# Side-chain substitutions in a minibinder against a Bacteroidales acyltransferase

The target was an acyltransferase from Bacteroidales.

Target sequence: MNSIIYNLREKGLKKPENPRWINYCYLLLKVPILCRMAKYVIYRYLHLPDSVNLLKGFYCSSNLLEVGEHTGLGNLHVIAWAKVTIGNNCSFSFDNKIITSTHDYDDFRKVIATPVTIGDNVWITSNVTILPGVTIGSNTVIGAGSVVTKNIQGGVFAAGNPCRVIRKINFKIEVNDNEKSLQ

Starting binder sequence: QNQLIIEFDKDGELQSVEPAAGNGKKMSVMMDEEGVVLMRVPAVDDPEELKKELEKLEKFAKKIIEKAKQ

Folding the sequences together gives this model.
């Protein structure tokens, strides 16, 4: 993944950020009578599919977010100085973070941003932090409290800080209620 | 509405239940190579219905684990 460097002292710098009125919409998600209107604005601004859901507390710092069909974002917090791509049928529980940026240790005026990519049918539990430049492959489960510092291959159960592959997933099915009961 | 992610160990015993975001009404099941079963199901708000659903899911997990040993 190619990193993008933002020099914060650069004259005329165009950094990724939301308009002020979009940031107010994120605050309005917490107000019950205004929540539906705020969601409508956010969905239009981010071009979210109608099949995506999100909860109060969801936030994205810019429009550099792409989300696939049927994904549940929960109250995910996204710092998007570089593009974040989330596939279809993903599930986020609570208090997860995606961070695409860090300051250069030797020069705090530079922000280094690297895209984050999450595949399809990725199950992110709670209190997971995903760091800049990470790719998480499809059909993967990330355990609670994990800090994902490096790429995670698809088809695995991974967990920990730092997050590592624990076991491969060797069986996947989608089941309806009739199949559960008729056996 | 919300979903649950449910973990059963290799003996089919319930290990955890965690809320998850999503809008699917279908159940999704994954099993790892050690026989741990993870299920993503629609959330159930009523505690008594949830208890009944968990018991049903536990039986289903044990069937999946038993078939995998064959």
């Amino acid at each position: 993944m190619n990193s993008i460097i933002y020099n914060l002292r650069e004259k005329g710098l165009k950094k990724p950020e939301n308009p002020r009125w979009i940031n107010y919409c994120y605050l309005l998600l917490k107000v019950p009578i205004l929540c539906r209107m705020a969601k409508y604005v956010i969905y239009r601004y981010l071009h979210l599919p109608d099949s995506v859901n999100l909860l109060k507390g969801f936030y994205c710092s810019s429009n550099l977010l792409e989300v696939g069909e049927h994904t549940g974002l929960g109250n995910l917090h996204v710092i998007a100085w570089a593009k974040v791509t989330i596939g279809n049928n993903c599930s986020f529980s609570f208090d997860n973070k995606i961070i695409t940026s860090t300051h250069d240790y030797d020069d705090f005026r530079k922000v280094i941003a690297t895209p984050v990519t999450i595949g399809d049918n990725v199950w992110i539990t709670s209190n997971v932090t995903i760091l800049p430049g990470v790719t998480i492959g499809s059909n993967t489960v990330i355990g609670a409290g994990s800090v994902v510092t490096k790429n995670i291959q698809g088809g695995v159960f991974a967990a920990g800080n730092p997050c590592r592959v624990i076991r491969k997933i060797n069986f996947k099915i989608e089941v309806n209620d009739n199949e559960k009961s008729l056996q | 509405q919300n979903q649950l992610i449910i973990e059963f160990d290799k003996d089919g015993e319930l290990q955890s239940v965690e809320p998850a975001a999503g809008n699917g009404k279908k159940m999704s099941v994954m099993m790892d190579e050690e026989g741990v079963v993870l299920m993503r199901v629609p959330a159930v708000d009523d505690p008594e219905e949830l208890k009944k659903e968990l018991e049903k899911l536990e039986k289903f997990a044990k069937k999946i684990i038993e078939k995998a040993k064959q």

All structures and binding outcomes described here were predicted by computation rather than measured.

Step 1. We began with E18S, in the binder's second strand, and computed binding stayed about level. The glutamate had rested against target T125 and hydrogen-bonded to both the side chain and the backbone of target S126. The shorter serine kept no lasting contact with the target, which suggested that those interactions added little overall. The starting design remained the incumbent, the design on which the next substitution was made.

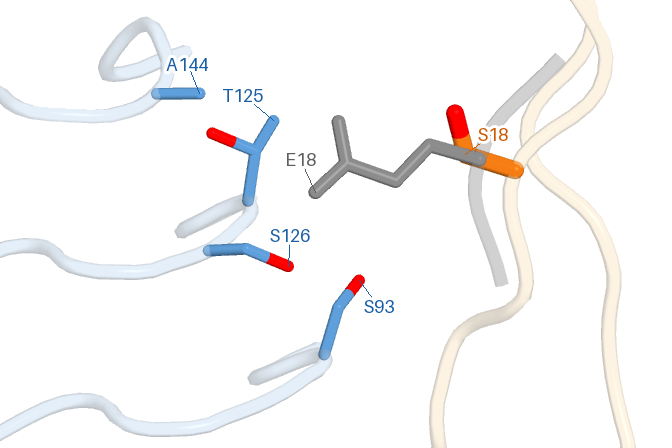
Binder E18S is shown with target S93, T125 and S126, with the old side chain in gray, the new one in orange and the target residues in blue. Dashes in these pictures mark polar contacts in a single prediction; the text goes by what most predictions agree on, which may be fewer bonds.

Step 2. M31E, in the third strand, was predicted to be harmless, though no real help. The methionine had lain against target F171 and made backbone hydrogen bonds with target N170 and F171. Glutamate kept the bond to N170, gave up F171 and formed a salt bridge with target K172. A charge pair seemed to have roughly made up for a hydrophobic contact, and the substitution was not kept.

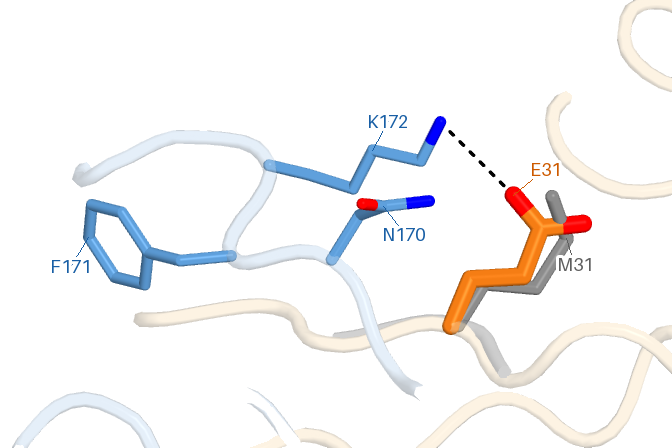
Binder M31E is shown with target N170, F171 and K172.

Step 3. With A20T, in the second strand, the modelled interface improved greatly. The alanine had only grazed target S91, F92 and S93. Threonine, which adds a methyl and a hydroxyl, fitted against both serines and hydrogen-bonded to S93. Elsewhere, binder Q1 and N23 gained hydrogen bonds to the target backbone at S93 and H70, respectively. A slightly larger, polar side chain probably suited this underfilled spot among serines. The T20 design became the incumbent.

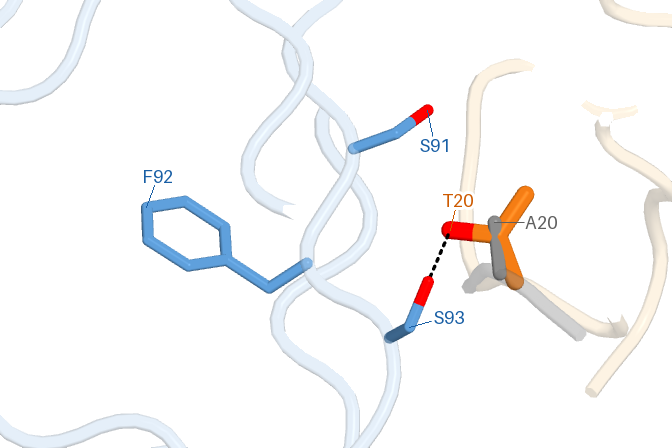
Binder A20T appears beside target S91, F92 and S93.

Step 4. Next came V29E, in the third strand, and computed binding fell sharply. The valine had sat against target I173 while their backbones hydrogen-bonded. With glutamate, the binder could no longer be placed reliably on the target. Valine favors strand geometry and suits a hydrophobic neighbor, so a flexible, charged replacement may have upset the pairing. V29 stayed.

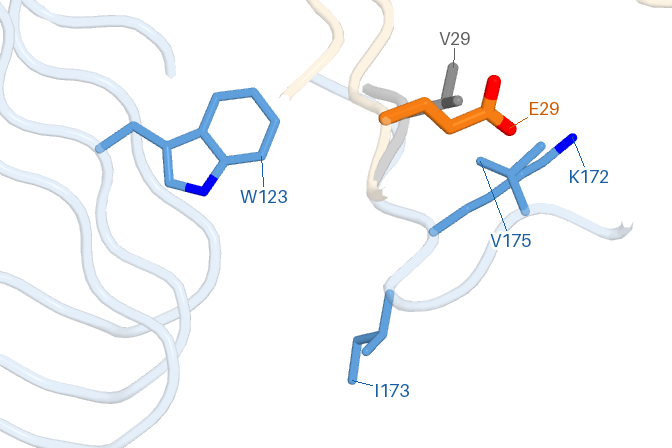
Binder V29E is drawn with target W123, K172, I173 and V175.

Step 5. R40Y, in the fourth strand, made the design far less likely to bind, by the model. The arginine had leaned on target W123 and hydrogen-bonded to target S91, N121 and the backbone of N89. The tyrosine variant gave no dependable bound structure. A rigid ring with a single hydroxyl presumably could not replace arginine's reach and spread of hydrogen-bond donors, and the incumbent stood.

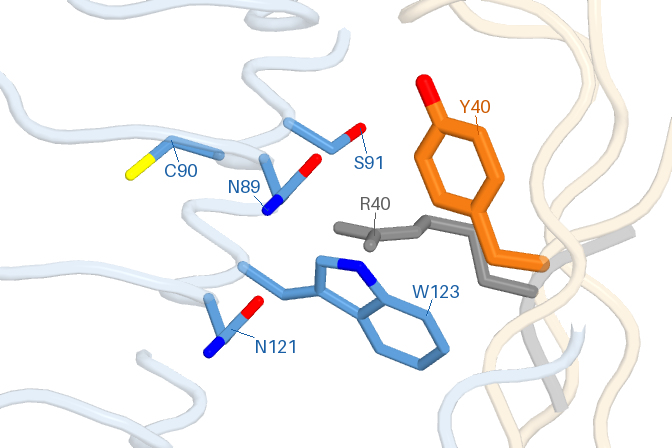
Binder R40Y is shown among target N89, S91, N121 and W123.

Step 6. For G22E, in the loop after the second strand, predicted affinity was much lower. The glycine backbone had hydrogen-bonded to target N53, and after the substitution the binder's position became uncertain. Glycine fits tight spaces and adopts backbone angles that other residues resist, and either property might have mattered here. G22 was retained.

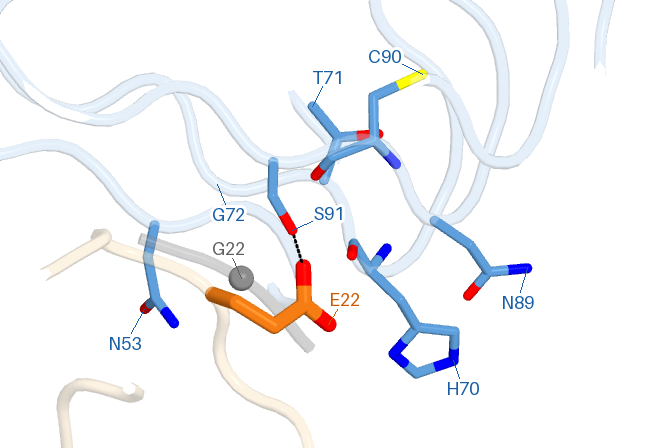
Binder G22E appears with target N53, H70, T71 and G72.

Step 7. E33D, in the loop after the third strand, was predicted to be harmful. The glutamate had lain along target R167 and K168. Aspartate preserved the backbone hydrogen bond with K168 but lost the packing against both, and binder A21 and R40 each lost hydrogen bonding farther away. Since the charge was unchanged, the shorter reach was the likely cause. The incumbent kept E33.

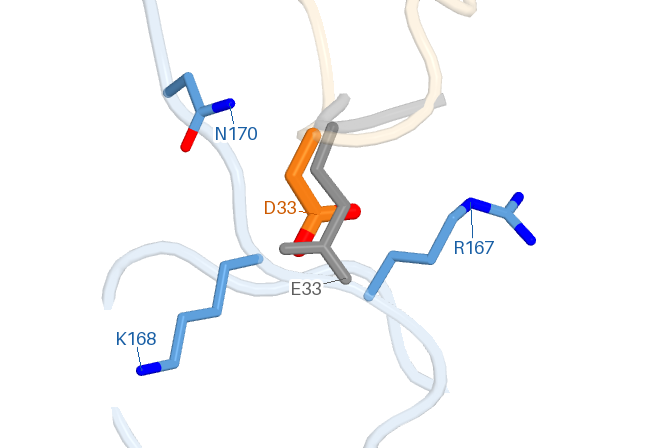
Binder E33D is drawn beside target R167, K168 and N170.

Step 8. After A21S, in the loop following the second strand, computed binding went up. Like the alanine, the serine touched target G72 and bonded through its backbone to target S91. It also hydrogen-bonded to the backbone of target G74 and made a backbone bond with target F92, while several nearby contacts rearranged. A small hydroxyl appeared well suited to reaching the target's main chain without crowding it. S21 joined T20 in the new incumbent.

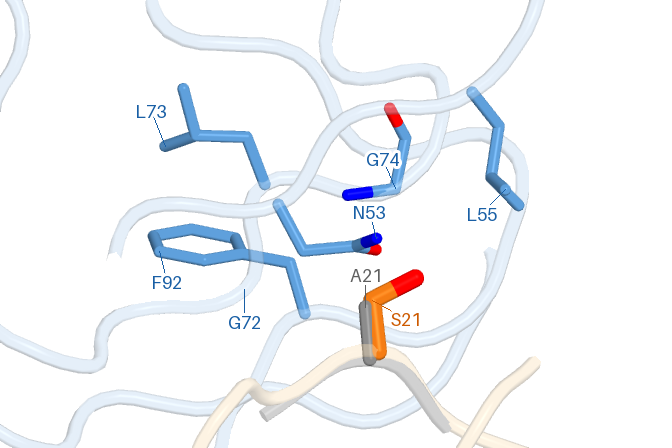
Binder A21S is shown with target G72, L73, G74 and F92.

Step 9. With R40F, back in the fourth strand, the modelled interface deteriorated badly. In this incumbent, the arginine lay against target S91 and W123 and hydrogen-bonded to the backbone of target N89. Phenylalanine, like tyrosine, left no trustworthy placement of the binder. Its ring has no hydrogen-bond donor, which supported the idea that this site needed more than hydrophobic contact. R40 stayed.

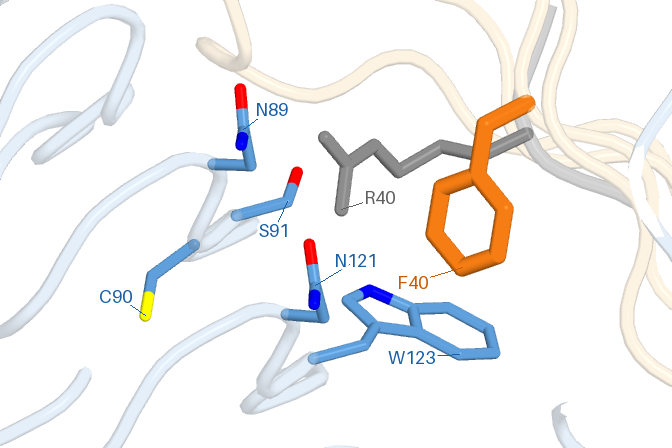
Binder R40F appears among target N89, S91, N121 and W123.

Step 10. M39K, also in the fourth strand, lowered predicted affinity greatly. The methionine had only brushed target W123, whereas the lysine formed a salt bridge with target E174. Contacts shifted a little around binder T20, S21 and N23, but nothing at the interface explained so large a loss. Perhaps the methionine supported the binder's own fold. The substitution was dropped despite its new charge pair.

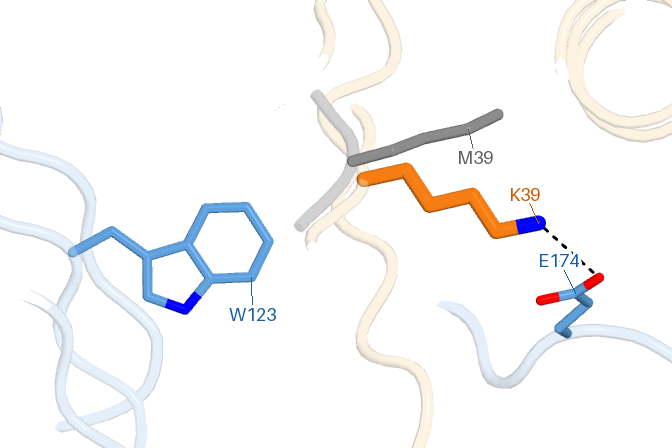
Binder M39K is drawn with target W123 and E174.

Step 11. P19V, in the second strand, left the design much less likely to bind, by the model. The proline ring had rested on target F94, and its backbone had hydrogen-bonded to target S93. No reliable complex emerged with valine. Because valine is also small and hydrophobic, the loss pointed to proline's particular shape, or to its restraint on the backbone. The incumbent was unchanged.

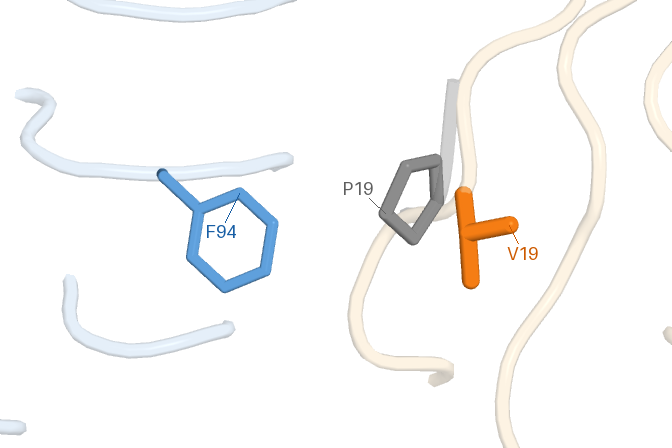
Binder P19V is shown near target F94, with the variant laid onto the earlier design's pose.

Step 12. L38W, in the fourth strand, was predicted to be helpful. The leucine had contacted target W123 and V141, and tryptophan kept both while extending to target F157. The broad indole ring probably covered this hydrophobic patch more fully. Binder Q1 and E18 also gained hydrogen bonds with target S93, so the benefit may not have been wholly local. W38 was carried forward with T20 and S21.

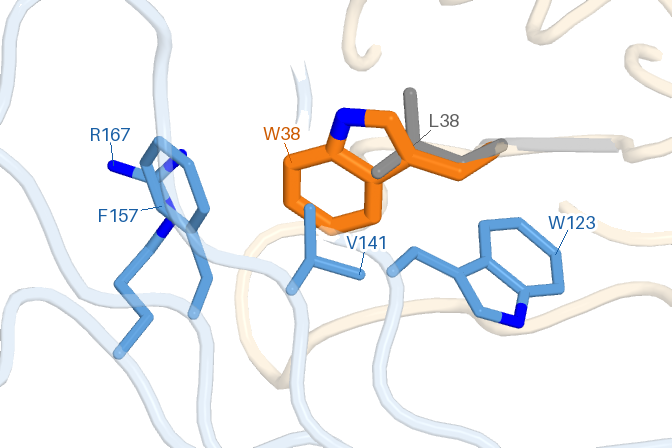
Binder L38W appears beside target W123, V141 and F157.

Step 13. With R40W, two positions along the same strand, computed binding dropped steeply. The arginine had been touching target W123 and hydrogen-bonding to target S91, N121 and the N89 backbone. The tryptophan variant could not be positioned with any certainty. Tyrosine, phenylalanine and tryptophan had now fared alike, suggesting that bulky rings could not reproduce arginine's fit to this polar site. The incumbent kept R40.

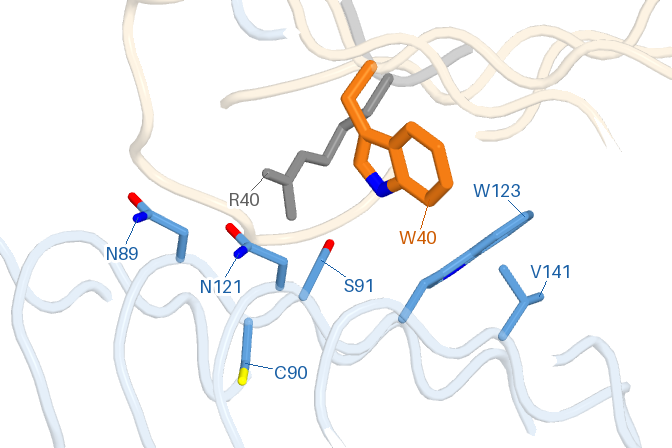
Binder R40W is drawn among target N89, S91, N121 and W123.

Step 14. M30I, in the third strand, was predicted to be very harmful. The methionine had stretched across target W123, N139, V141 and I169. Isoleucine held on to W123 and I169 but lost N139 and V141. The two side chains are hydrophobic and similar in volume, so shape was the probable difference: isoleucine branches near the backbone and cannot reach as far. M30 was retained.

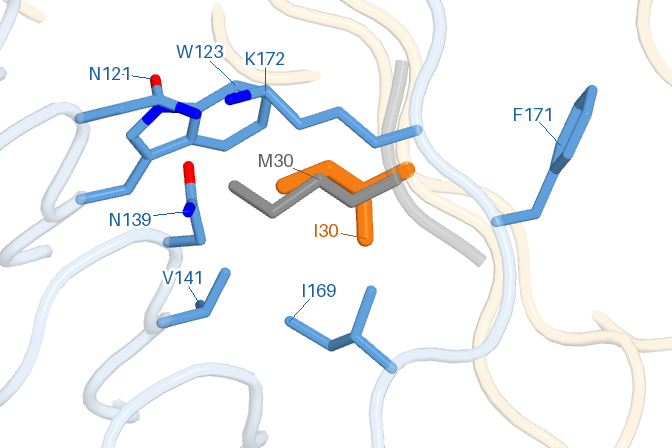
Binder M30I is shown with target W123, N139, V141 and I169.

Step 15. For D32E, at the end of the third strand, predicted affinity was lower. The aspartate had sat against target R167 and I169 and formed a salt bridge with R167. Glutamate kept the bridge but exchanged I169 for target F157. Meanwhile, binder M30 lost touch with target V141, and binder E33 lost its packing against target R167 and a hydrogen bond to the backbone of target K168. The extra length seemed to unsettle the neighbors, and D32 stayed.

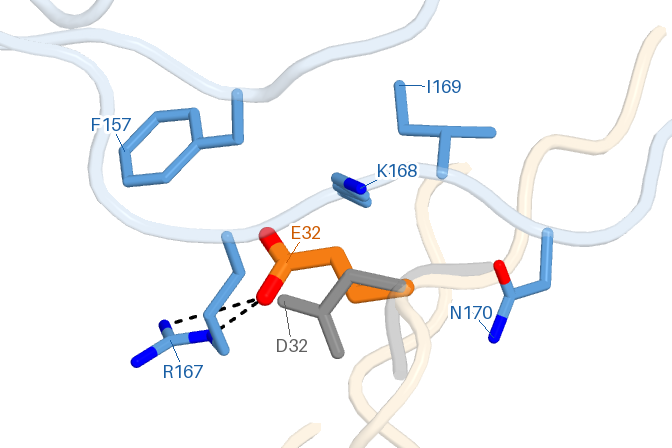
Binder D32E appears with target F157, R167, K168 and I169.

The best design overall carried A20T, A21S and L38W. By the model, it was far more likely to bind than the starting design, and its interface was predicted with confidence.

Final binder sequence: QNQLIIEFDKDGELQSVEPTSGNGKKMSVMMDEEGVVWMRVPAVDDPEELKKELEKLEKFAKKIIEKAKQ

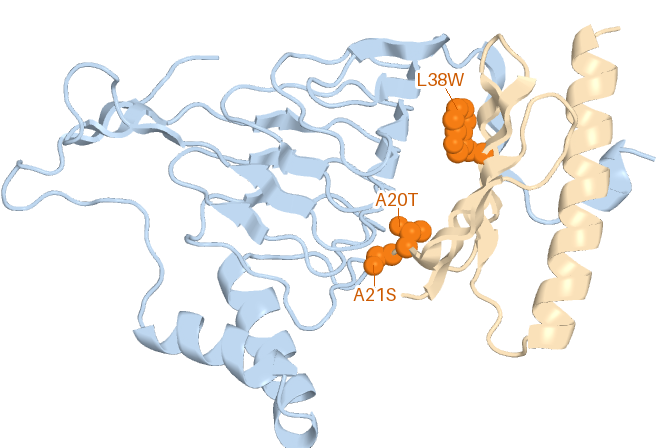
The whole final complex is shown with the target in pale blue, the binder in pale orange and the side chains that differ from the start as orange spheres.

So what did this target want from a binder? Around target G72 to G74 and S91 to S93, the predictions favored small hydroxyl side chains, with threonine at binder position 20 and serine at 21, flanked by the original P19 and G22. On the hydrophobic surface of target W123, V141, F157 and I169, they favored a broad aromatic ring at binder position 38 and a long, unbranched methionine at 30. They preferred arginine at binder position 40, facing target N89, S91 and N121, and valine at 29, where the third strand paired with the target backbone. Beside target R167 and K168, they favored acids of particular lengths, aspartate at binder position 32 and glutamate at 33.

The predictions argued against aromatic rings at binder position 40, glutamate at 22 or 29, lysine at 39, valine at 19 and isoleucine at 30. Binder positions 18 and 31 each tolerated the one substitution tried. Neither new salt bridge raised computed binding. The predicted gains came from side chains that kept their existing neighbors and reached a little farther, with chemistry to match the surface they met.